# Reading a nanobody interface on a glutaredoxin domain

The nanobody covers a patch of a glutaredoxin domain-containing protein where a cysteine-bearing loop runs into a helix. The patch offers exposed tyrosines and a proline, with basic side chains along the helix and another loop close by.

Target sequence: MASAFVKDTIKANKVVVFSKTYCPYCVKAKRALQQLTTNFHVVELDQRGDGDAIQDALLDLTGARSVPRVFVAGKFIGGGDDTAAKAASGELKTLLADVGAL

Starting nanobody: QVQLVESGGGLVQAGGSLRLSCAASGATSGLAAMTWFRQAPGKEREFVAAVILDDGDTTYLPSVKGRFTISRDNAKNTVYLQMSSLKPEDTAVYYCGGFVRSPTSPGDYHIYWGQGTQVTVSS

In silico complex, binder last:
Amino acid sequence: MASAFVKDTIKANKVVVFSKTYCPYCVKAKRALQQLTTNFHVVELDQRGDGDAIQDALLDLTGARSVPRVFVAGKFIGGGDDTAAKAASGELKTLLADVGAL
Amino acid sequence: QVQLVESGGGLVQAGGSLRLSCAASGATSGLAAMTWFRQAPGKEREFVAAVILDDGDTTYLPSVKGRFTISRDNAKNTVYLQMSSLKPEDTAVYYCGGFVRSPTSPGDYHIYWGQGTQVTVSS
Repeated sequence: MASAFVKDTIKANKVVVFSKTYCPYCVKAKRALQQLTTNFHVVELDQRGDGDAIQDALLDLTGARSVPRVFVAGKFIGGGDDTAAKAASGELKTLLADVGAL
Repeated sequence: QVQLVESGGGLVQAGGSLRLSCAASGATSGLAAMTWFRQAPGKEREFVAAVILDDGDTTYLPSVKGRFTISRDNAKNTVYLQMSSLKPEDTAVYYCGGFVRSPTSPGDYHIYWGQGTQVTVSS
């Protein structure tokens, strides 16, 4: 159930952030994306009953349960620090442009 | 268990300043980040500022950037929120949050909240 949800979500949306509303690393990632696009899908795990199961599925896909987990075109691009670094370098803008998410 | 104690709230005139403190105590060895949130009556809790303790990186709510500064005392597991140029819209209960790495679930964090400190800005 949770594994299928994660896979379906990252397939259906060009940009996905798995997040918790109170997590500063998640706020950092969302701020970095907001500077480049308004078209990113957020799943707030702390506002769902299945949040722990989703984190287990993200562990299998990305190697960690930590949030945020950021995906572009179905590919994991990193957590909060990685996303912010890619934004600062211009790499995030290039990734978003390549998939038509700008 | 981590305990968070906020202090420094109060009543201040618009344009004034306050400095909030949040002291973390207890099992703080895994403390990774500290945050400030605020909640005004009838509104949802709003992120204000955070510092990631590993690298000192800070993030601010856009409407407070330039007016509020989060800082830390490395020796005391204490963060501060220096608030200046205060406006009536800054009136809220301010909560400190602490993110502690889980020793048994790699990649997970436990969030601990303080009980809050009231900030009231009068016109």

Numbering is sequential along each chain, so it differs from standard antibody schemes. At the outset, the binder's framework and CDR loops gather around target Y22, P24 and Y25, with CDR2 reaching target K28 and CDR3 reaching target R65 and S66.

All structures and binding outcomes here are predictions, and none has been checked by experiment. Each candidate makes substitutions in the nanobody and is compared with the working design, the best one so far.

## Candidate 1: A32G + S105P

A32 in CDR1 hydrogen-bonds through its backbone to target Y25, while S105 in CDR3 has no consistent partner. The pair ranks higher and becomes the working design. G32 keeps the backbone bond, P105 grazes target G63 and A64, and binder D57 and T59 pick up polar contacts with target R31. Proline may steady CDR3, but neither substitution can be credited separately.

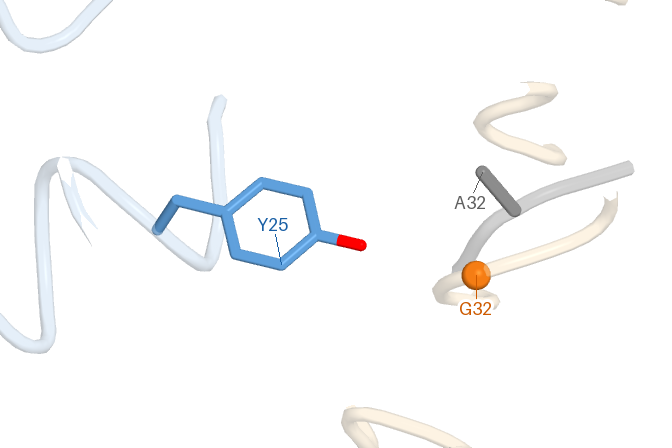
A32G beside target Y25, with the old side chain in gray, the new one in orange and target residues in blue. Only one of the repeated predictions is pictured each time, with dashes for its possible hydrogen bonds; the text follows the consensus of the predictions, so the two can differ.

## Candidate 2: F99W

F99 in CDR3 lies against target Y22, C23, P24 and Y25. With tryptophan the ranking is essentially unchanged, so phenylalanine stays. W99 covers the same patch except for Y25, suggesting that a larger ring fits but has little to add.

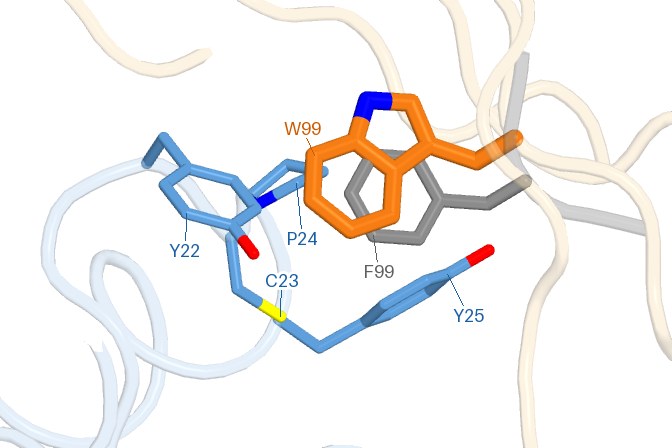
F99W with target Y22, C23, P24 and Y25.

## Candidate 3: P106W

P106 in CDR3 only brushes target A64. The calculation rates the variant about level, and it is not adopted. W106 makes a backbone hydrogen bond to target R65 and binder D108 pairs with target K20, but other contacts disappear, including the bond from binder T59 to target R31. Gains and losses may simply cancel.

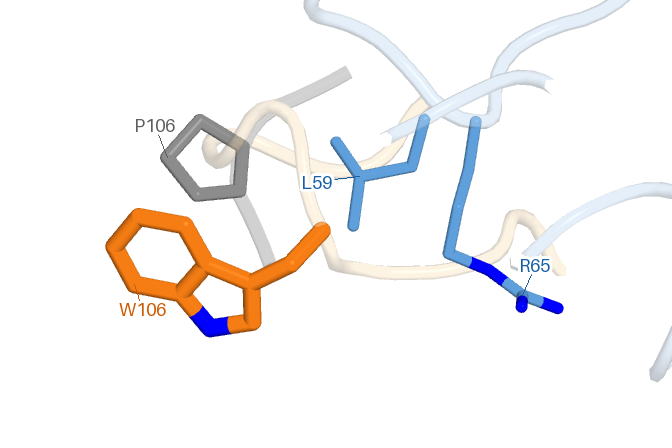
P106W near target L59 and R65, with the old binder superimposed on the new pose.

## Candidate 4: T59D + Y109T

T59 in CDR2 rests on target V27 and hydrogen-bonds to target R31; Y109 in CDR3 leans on target Y25. The result is a predicted loss, with no reliable binding pose. Aspartate might suit the arginine yet sit poorly against valine, and threonine gives up an aromatic surface. Either could be responsible.

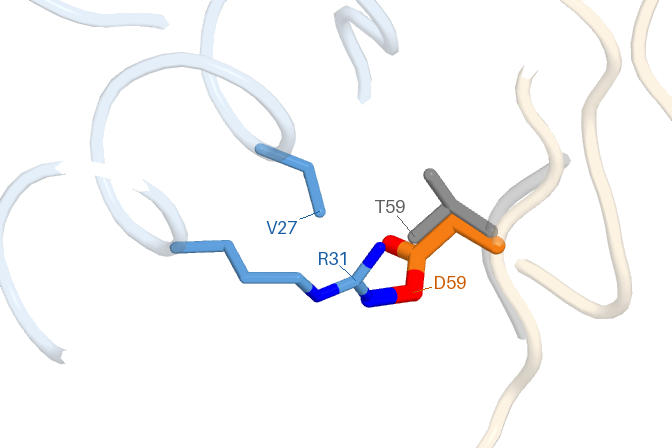
T59D with target V27 and R31.

## Candidate 5: D108S

D108 in CDR3 lies against target R65 and S66 and hydrogen-bonds to the S66 backbone. Serine is disfavored, and the binder can no longer be placed with confidence. It is shorter and uncharged, so it plausibly lacks the reach or the attraction that aspartate offers beside an arginine.

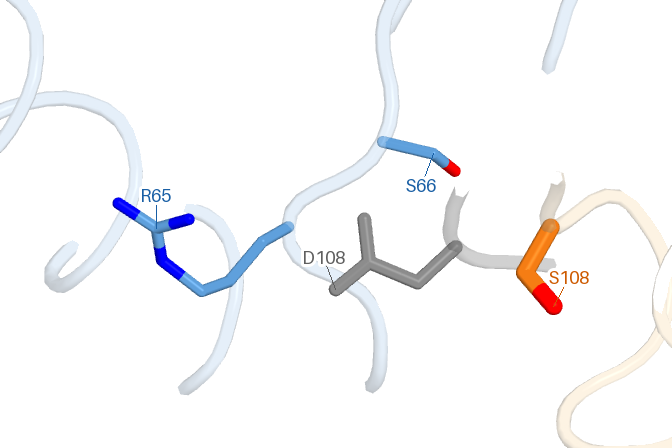
D108S with target R65 and S66.

## Candidate 6: P105T + P106I

Both CDR3 prolines make only glancing contact, P105 with target G63 and A64, and P106 with A64. Replacing them ranks lower and leaves the pose uncertain. Such light contacts hardly explain the loss, so loop shape may matter. P106 tolerated tryptophan, which casts suspicion on position 105 without proving anything.

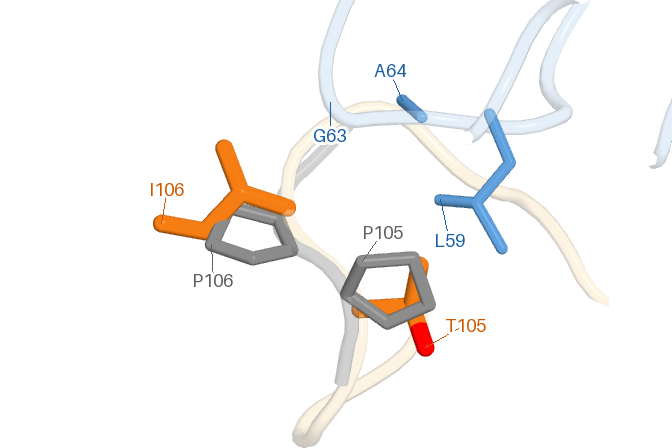
P105T + P106I near target L59, G63 and A64, with the variant overlaid on the earlier design's pose.

## Candidate 7: P105N + D108Y

P105 skims target G63 and A64, while D108 engages target R65 and S66. This combination is disfavored, and no dependable pose emerges. Losing the aspartate was already costly in candidate 5 and could account for this result, leaving the proline's contribution unresolved.

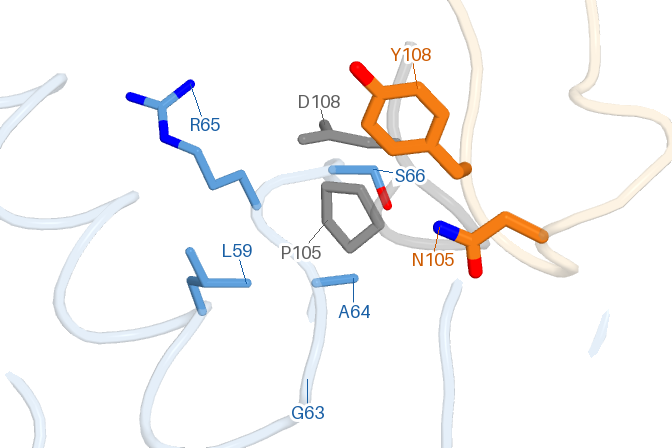
P105N + D108Y with target L59, G63, A64, R65 and S66.

## Candidate 8: F99Y

F99 spans the target's Y22-to-Y25 stretch. Adding a hydroxyl brings a large predicted gain, and this becomes the working design.

Y99 concentrates on target P24 and Y25. Binder F47 now meets target Y22, I52 meets target P24, and D108 meets target A64. Some contacts go, including the G32 bond to target Y25 and the D57 salt bridge to target K28. No hydrogen bond from the new hydroxyl is evident, so the contacts do not fully explain the gain. Tyrosine may encourage a better overall seating that neither phenylalanine nor tryptophan provides.

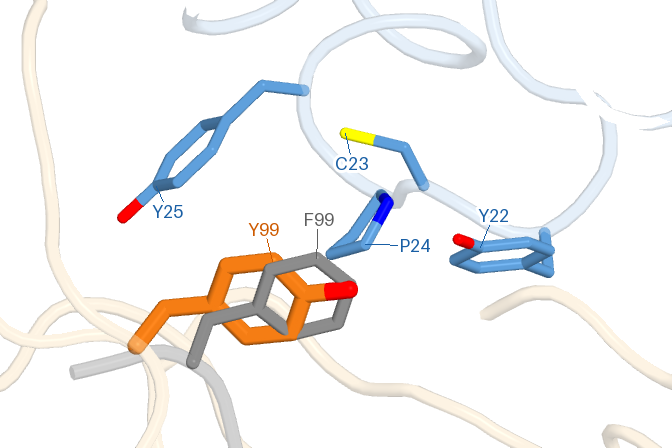
F99Y with target Y22, C23, P24 and Y25.

## Candidate 9: R101K + P106R

In CDR3, R101 forms a salt bridge with target D81, and P106 now has no stable contact. The calculation favors the pair, which is carried forward as the working design.

K101 keeps the salt bridge and also lies against target Y25. R106 hydrogen-bonds to the backbone of target F76 and I77, rests on target F76 and D82, and bonds through its own backbone to target R69. Binder Y109 also gains contact with target V67. Arginine's length and hydrogen-bond donors seem well suited to this strand, despite the nearby positive charge of target K86, though the gain belongs to both substitutions together.

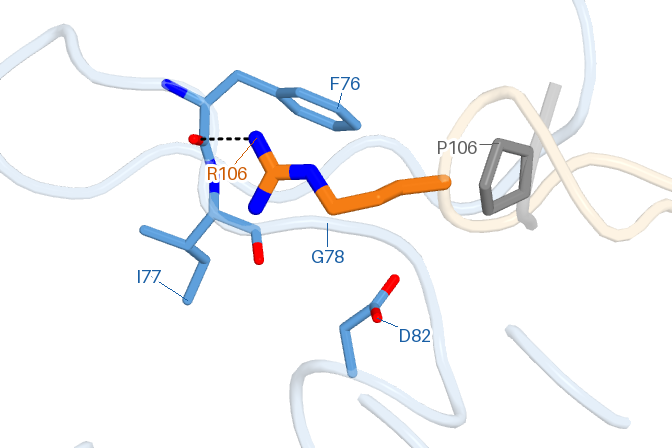
P106R with target F76, I77, G78 and D82.

## Candidate 10: G32Y + R106N

G32 is now only just in contact with target Y25, whereas R106 reaches target R69, F76, I77 and D82. The variant ranks far lower and has no trustworthy pose. Asparagine is probably too short to stand in for arginine, and tyrosine may crowd CDR1; the two effects cannot be separated.

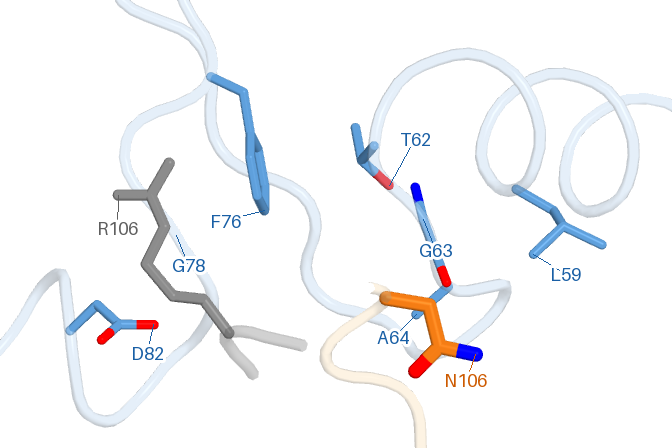
R106N near target L59, T62, G63, A64, F76, G78 and D82, with the variant overlaid on the earlier design's pose.

## Candidate 11: K101Y + Y109F

K101 touches target Y25 and pairs with target D81. Y109 lies against target Y25, S66 and V67, bonding through its backbone to S66 and through its hydroxyl to the V67 backbone. A large predicted loss follows. The binder shifts, Y101 finds no lasting partner, and F109 retains only Y25. Losing the charge, the hydroxyl or both could have unseated CDR3.

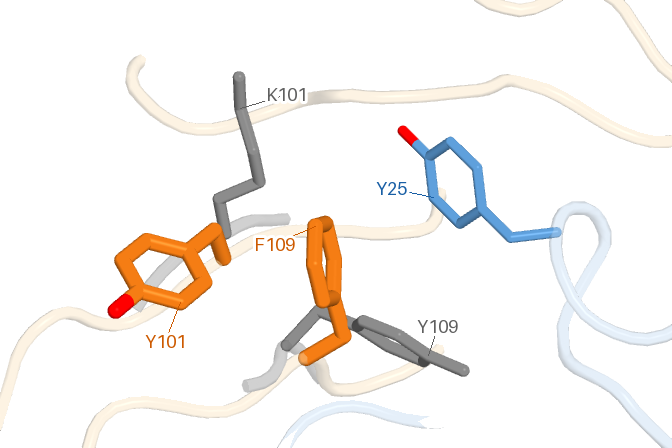
K101Y + Y109F beside target Y25, with the old binder superimposed on the new pose.

## Candidate 12: Y99F + R106P

Y99 sits on target P24 and Y25, and R106 on the strand carrying target F76 and I77. Restoring the starting residues is strongly disfavored. F99 spreads back across target Y22 to Y25, P106 has no persistent contact, and binder G107 bonds to target S66 instead of R69. This agrees with candidates 8 and 9, and shows that K101 cannot hold the improvement without them.

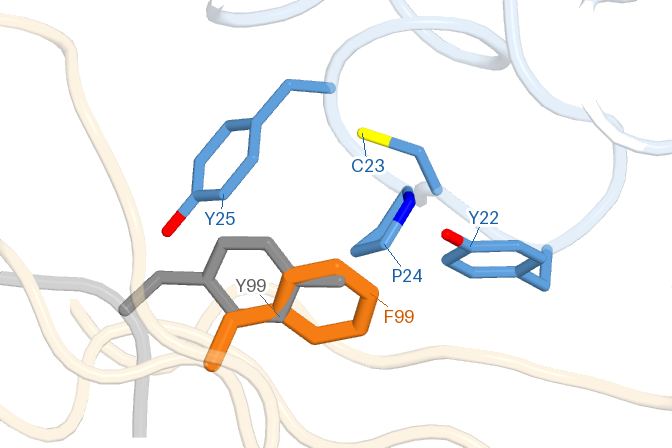
Y99F with target Y22, C23, P24 and Y25.

## Candidate 13: Y109F

This substitution removes only the hydroxyl of Y109, the residue linking target Y25, S66 and V67. It ranks far lower. F109 keeps Y25 but loses S66 and V67, and the pose moves, taking binder F47 off target Y22 and I52 off target P24.

The hydroxyl's bond to the target V67 backbone probably holds the ring, and with it the loop, in position. Y109F alone is enough to account for candidate 11, so the cost of K101Y remains unknown.

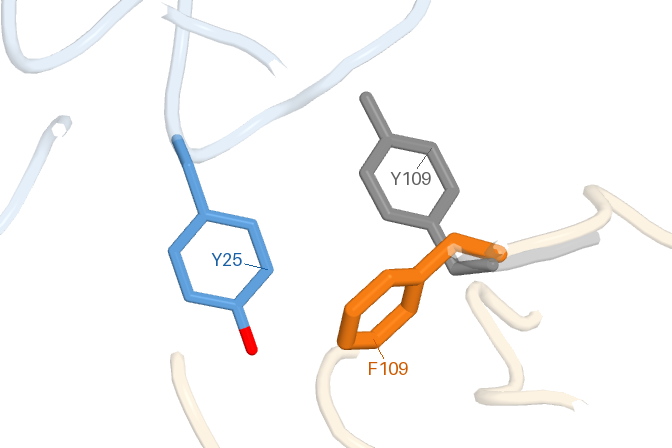
Y109F beside target Y25, with the old binder superimposed on the new pose.

## Candidate 14: G32L + G107E

G32 grazes target Y25, and G107 in CDR3 makes a backbone hydrogen bond to target R69. The predicted loss is large. L32 does rest on Y25, but the binder is displaced, and E107 loses R69 and merely brushes target R65. Either glycine may be providing clearance or a backbone shape that larger residues cannot.

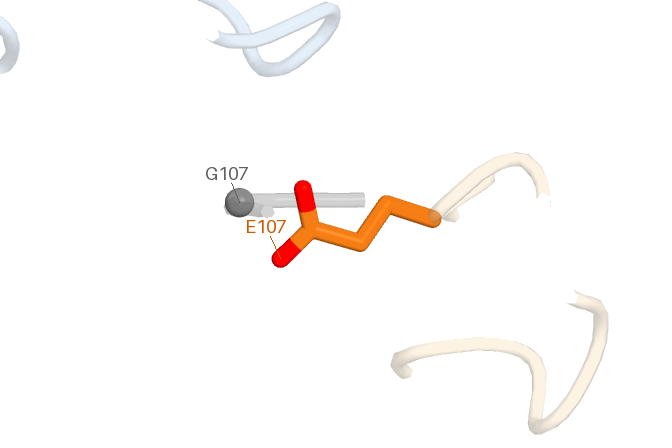
G107E, with the old binder superimposed on the new pose and no target residue near enough to draw.

## Candidate 15: G107S

Here G107, with its backbone bond to target R69, gains a small polar side chain. The calculation disfavors it. S107 keeps that bond, touches target G79 and hydrogen-bonds to target D82. Binder R106 gains a salt bridge to D82 but comes off target F76. The new polar contacts apparently do not repay the disturbance next door.

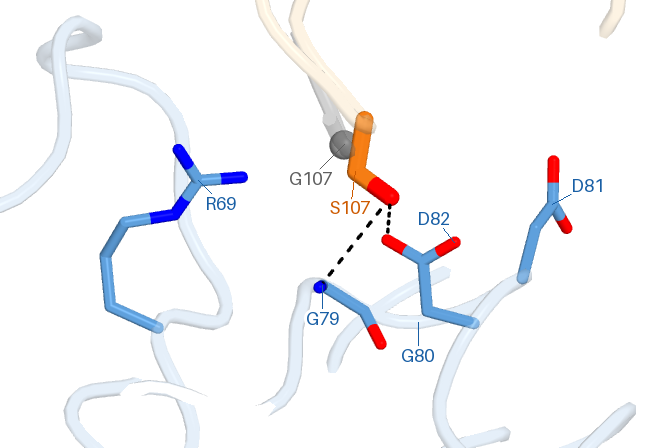
G107S with target R69, G79, G80, D81 and D82.

## Candidate 16: G32F + D54E

G32 lightly touches target Y25, and D54 in CDR2 is at the fringe of target K28. The pair is heavily disfavored, with no convincing pose. Since D54E preserves charge, bulk at position 32 is the likelier cause, although it is not isolated.

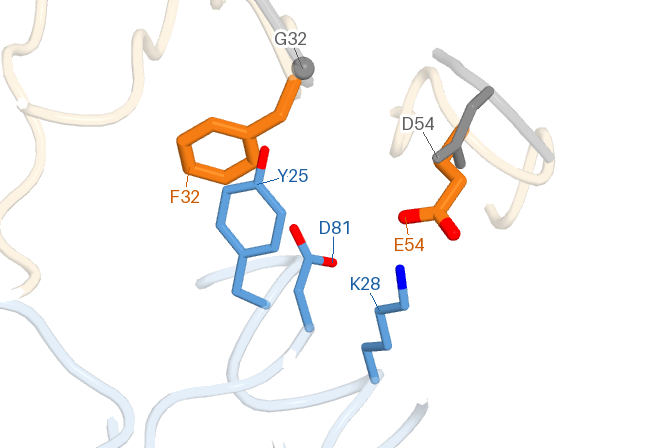
G32F + D54E near target Y25, K28 and D81, with the variant overlaid on the earlier design's pose.

## Candidate 17: G107Q

Glutamine replaces G107, whose contact is the backbone bond to target R69. This ranks lower. Q107 hydrogen-bonds to the backbone of target G79, G80 and D81 and to D82, but the R69 bond is gone. Binder R106 also loses its packing on target F76 and D82 and its bond to target I77. As with serine, a side chain here seems to compete with the neighboring arginine.

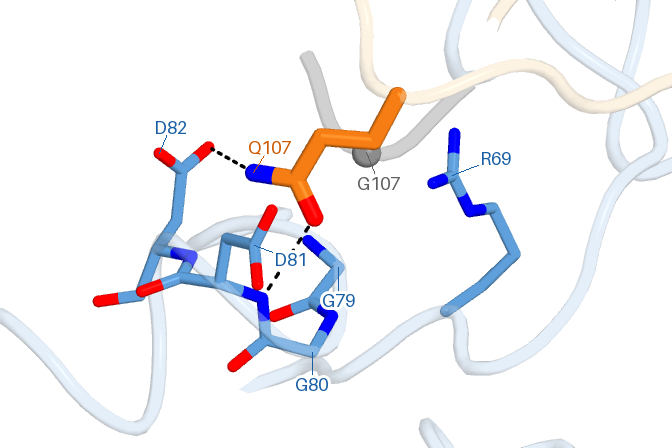
G107Q with target R69, G79, G80, D81 and D82.

## Candidate 18: G107E + Y109H

G107 bonds to target R69, while Y109 ties together target Y25, S66 and V67. Changing both gives a predicted loss. In a shifted pose, E107 scarcely reaches target R65 and H109 touches only target S66. Histidine probably cannot span the distance to the V67 backbone, but glutamate may contribute as well.

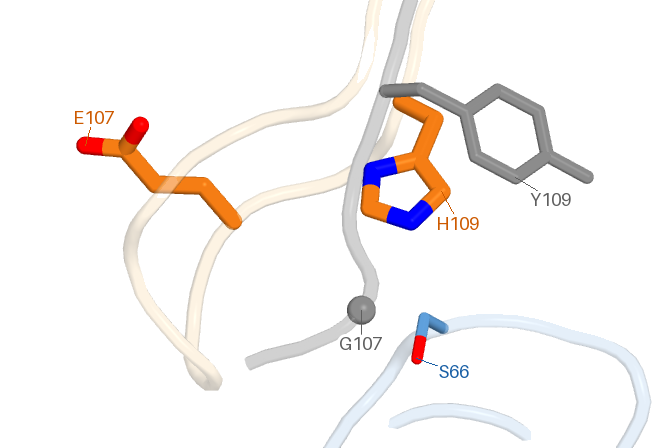
G107E + Y109H beside target S66, with the old binder superimposed on the new pose.

## The final design and what the target wants

The best design is candidate 9, carrying A32G + F99Y + R101K + S105P + P106R. It ranks far higher than the start, and its interface is predicted with confidence.

Final nanobody: QVQLVESGGGLVQAGGSLRLSCAASGATSGLGAMTWFRQAPGKEREFVAAVILDDGDTTYLPSVKGRFTISRDNAKNTVYLQMSSLKPEDTAVYYCGGYVKSPTPRGDYHIYWGQGTQVTVSS

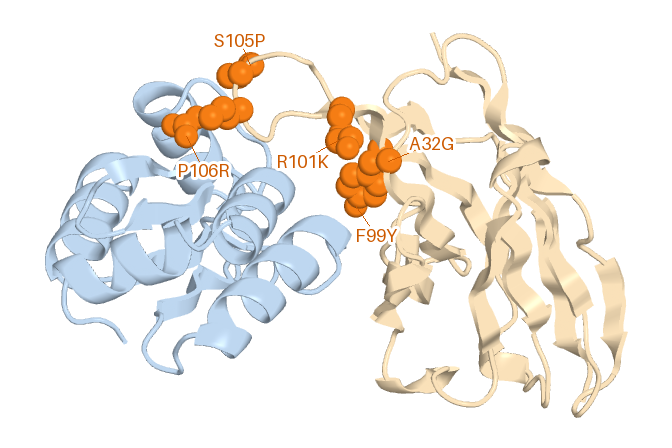
The final complex, with the target in pale blue, the binder in pale orange and side chains that differ from the start as orange spheres.

The predictions favor aromatic and nonpolar cover over target Y22, P24 and Y25, supplied by binder A33, F37, F47, A50, I52 and Y99. At position 99, tyrosine is preferred over phenylalanine and, by comparison, tryptophan. At the edge, binder D57 and T58 engage target R31.

In CDR3, the clearest requirement is tyrosine at 109, whose hydroxyl reaches the target V67 backbone. Glycine is favored at 107, and aspartate over serine at 108. Arginine at 106 along target F76 and I77, lysine at 101 opposite target D81, and proline at 105 are also worth keeping, though their support comes from paired substitutions.

The calculations argue against removing either of those tyrosine hydroxyls, adding a side chain at 107 and, less certainly, putting bulk at 32. On this surface, a new contact can cost more than it brings if it displaces a well-seated neighbor.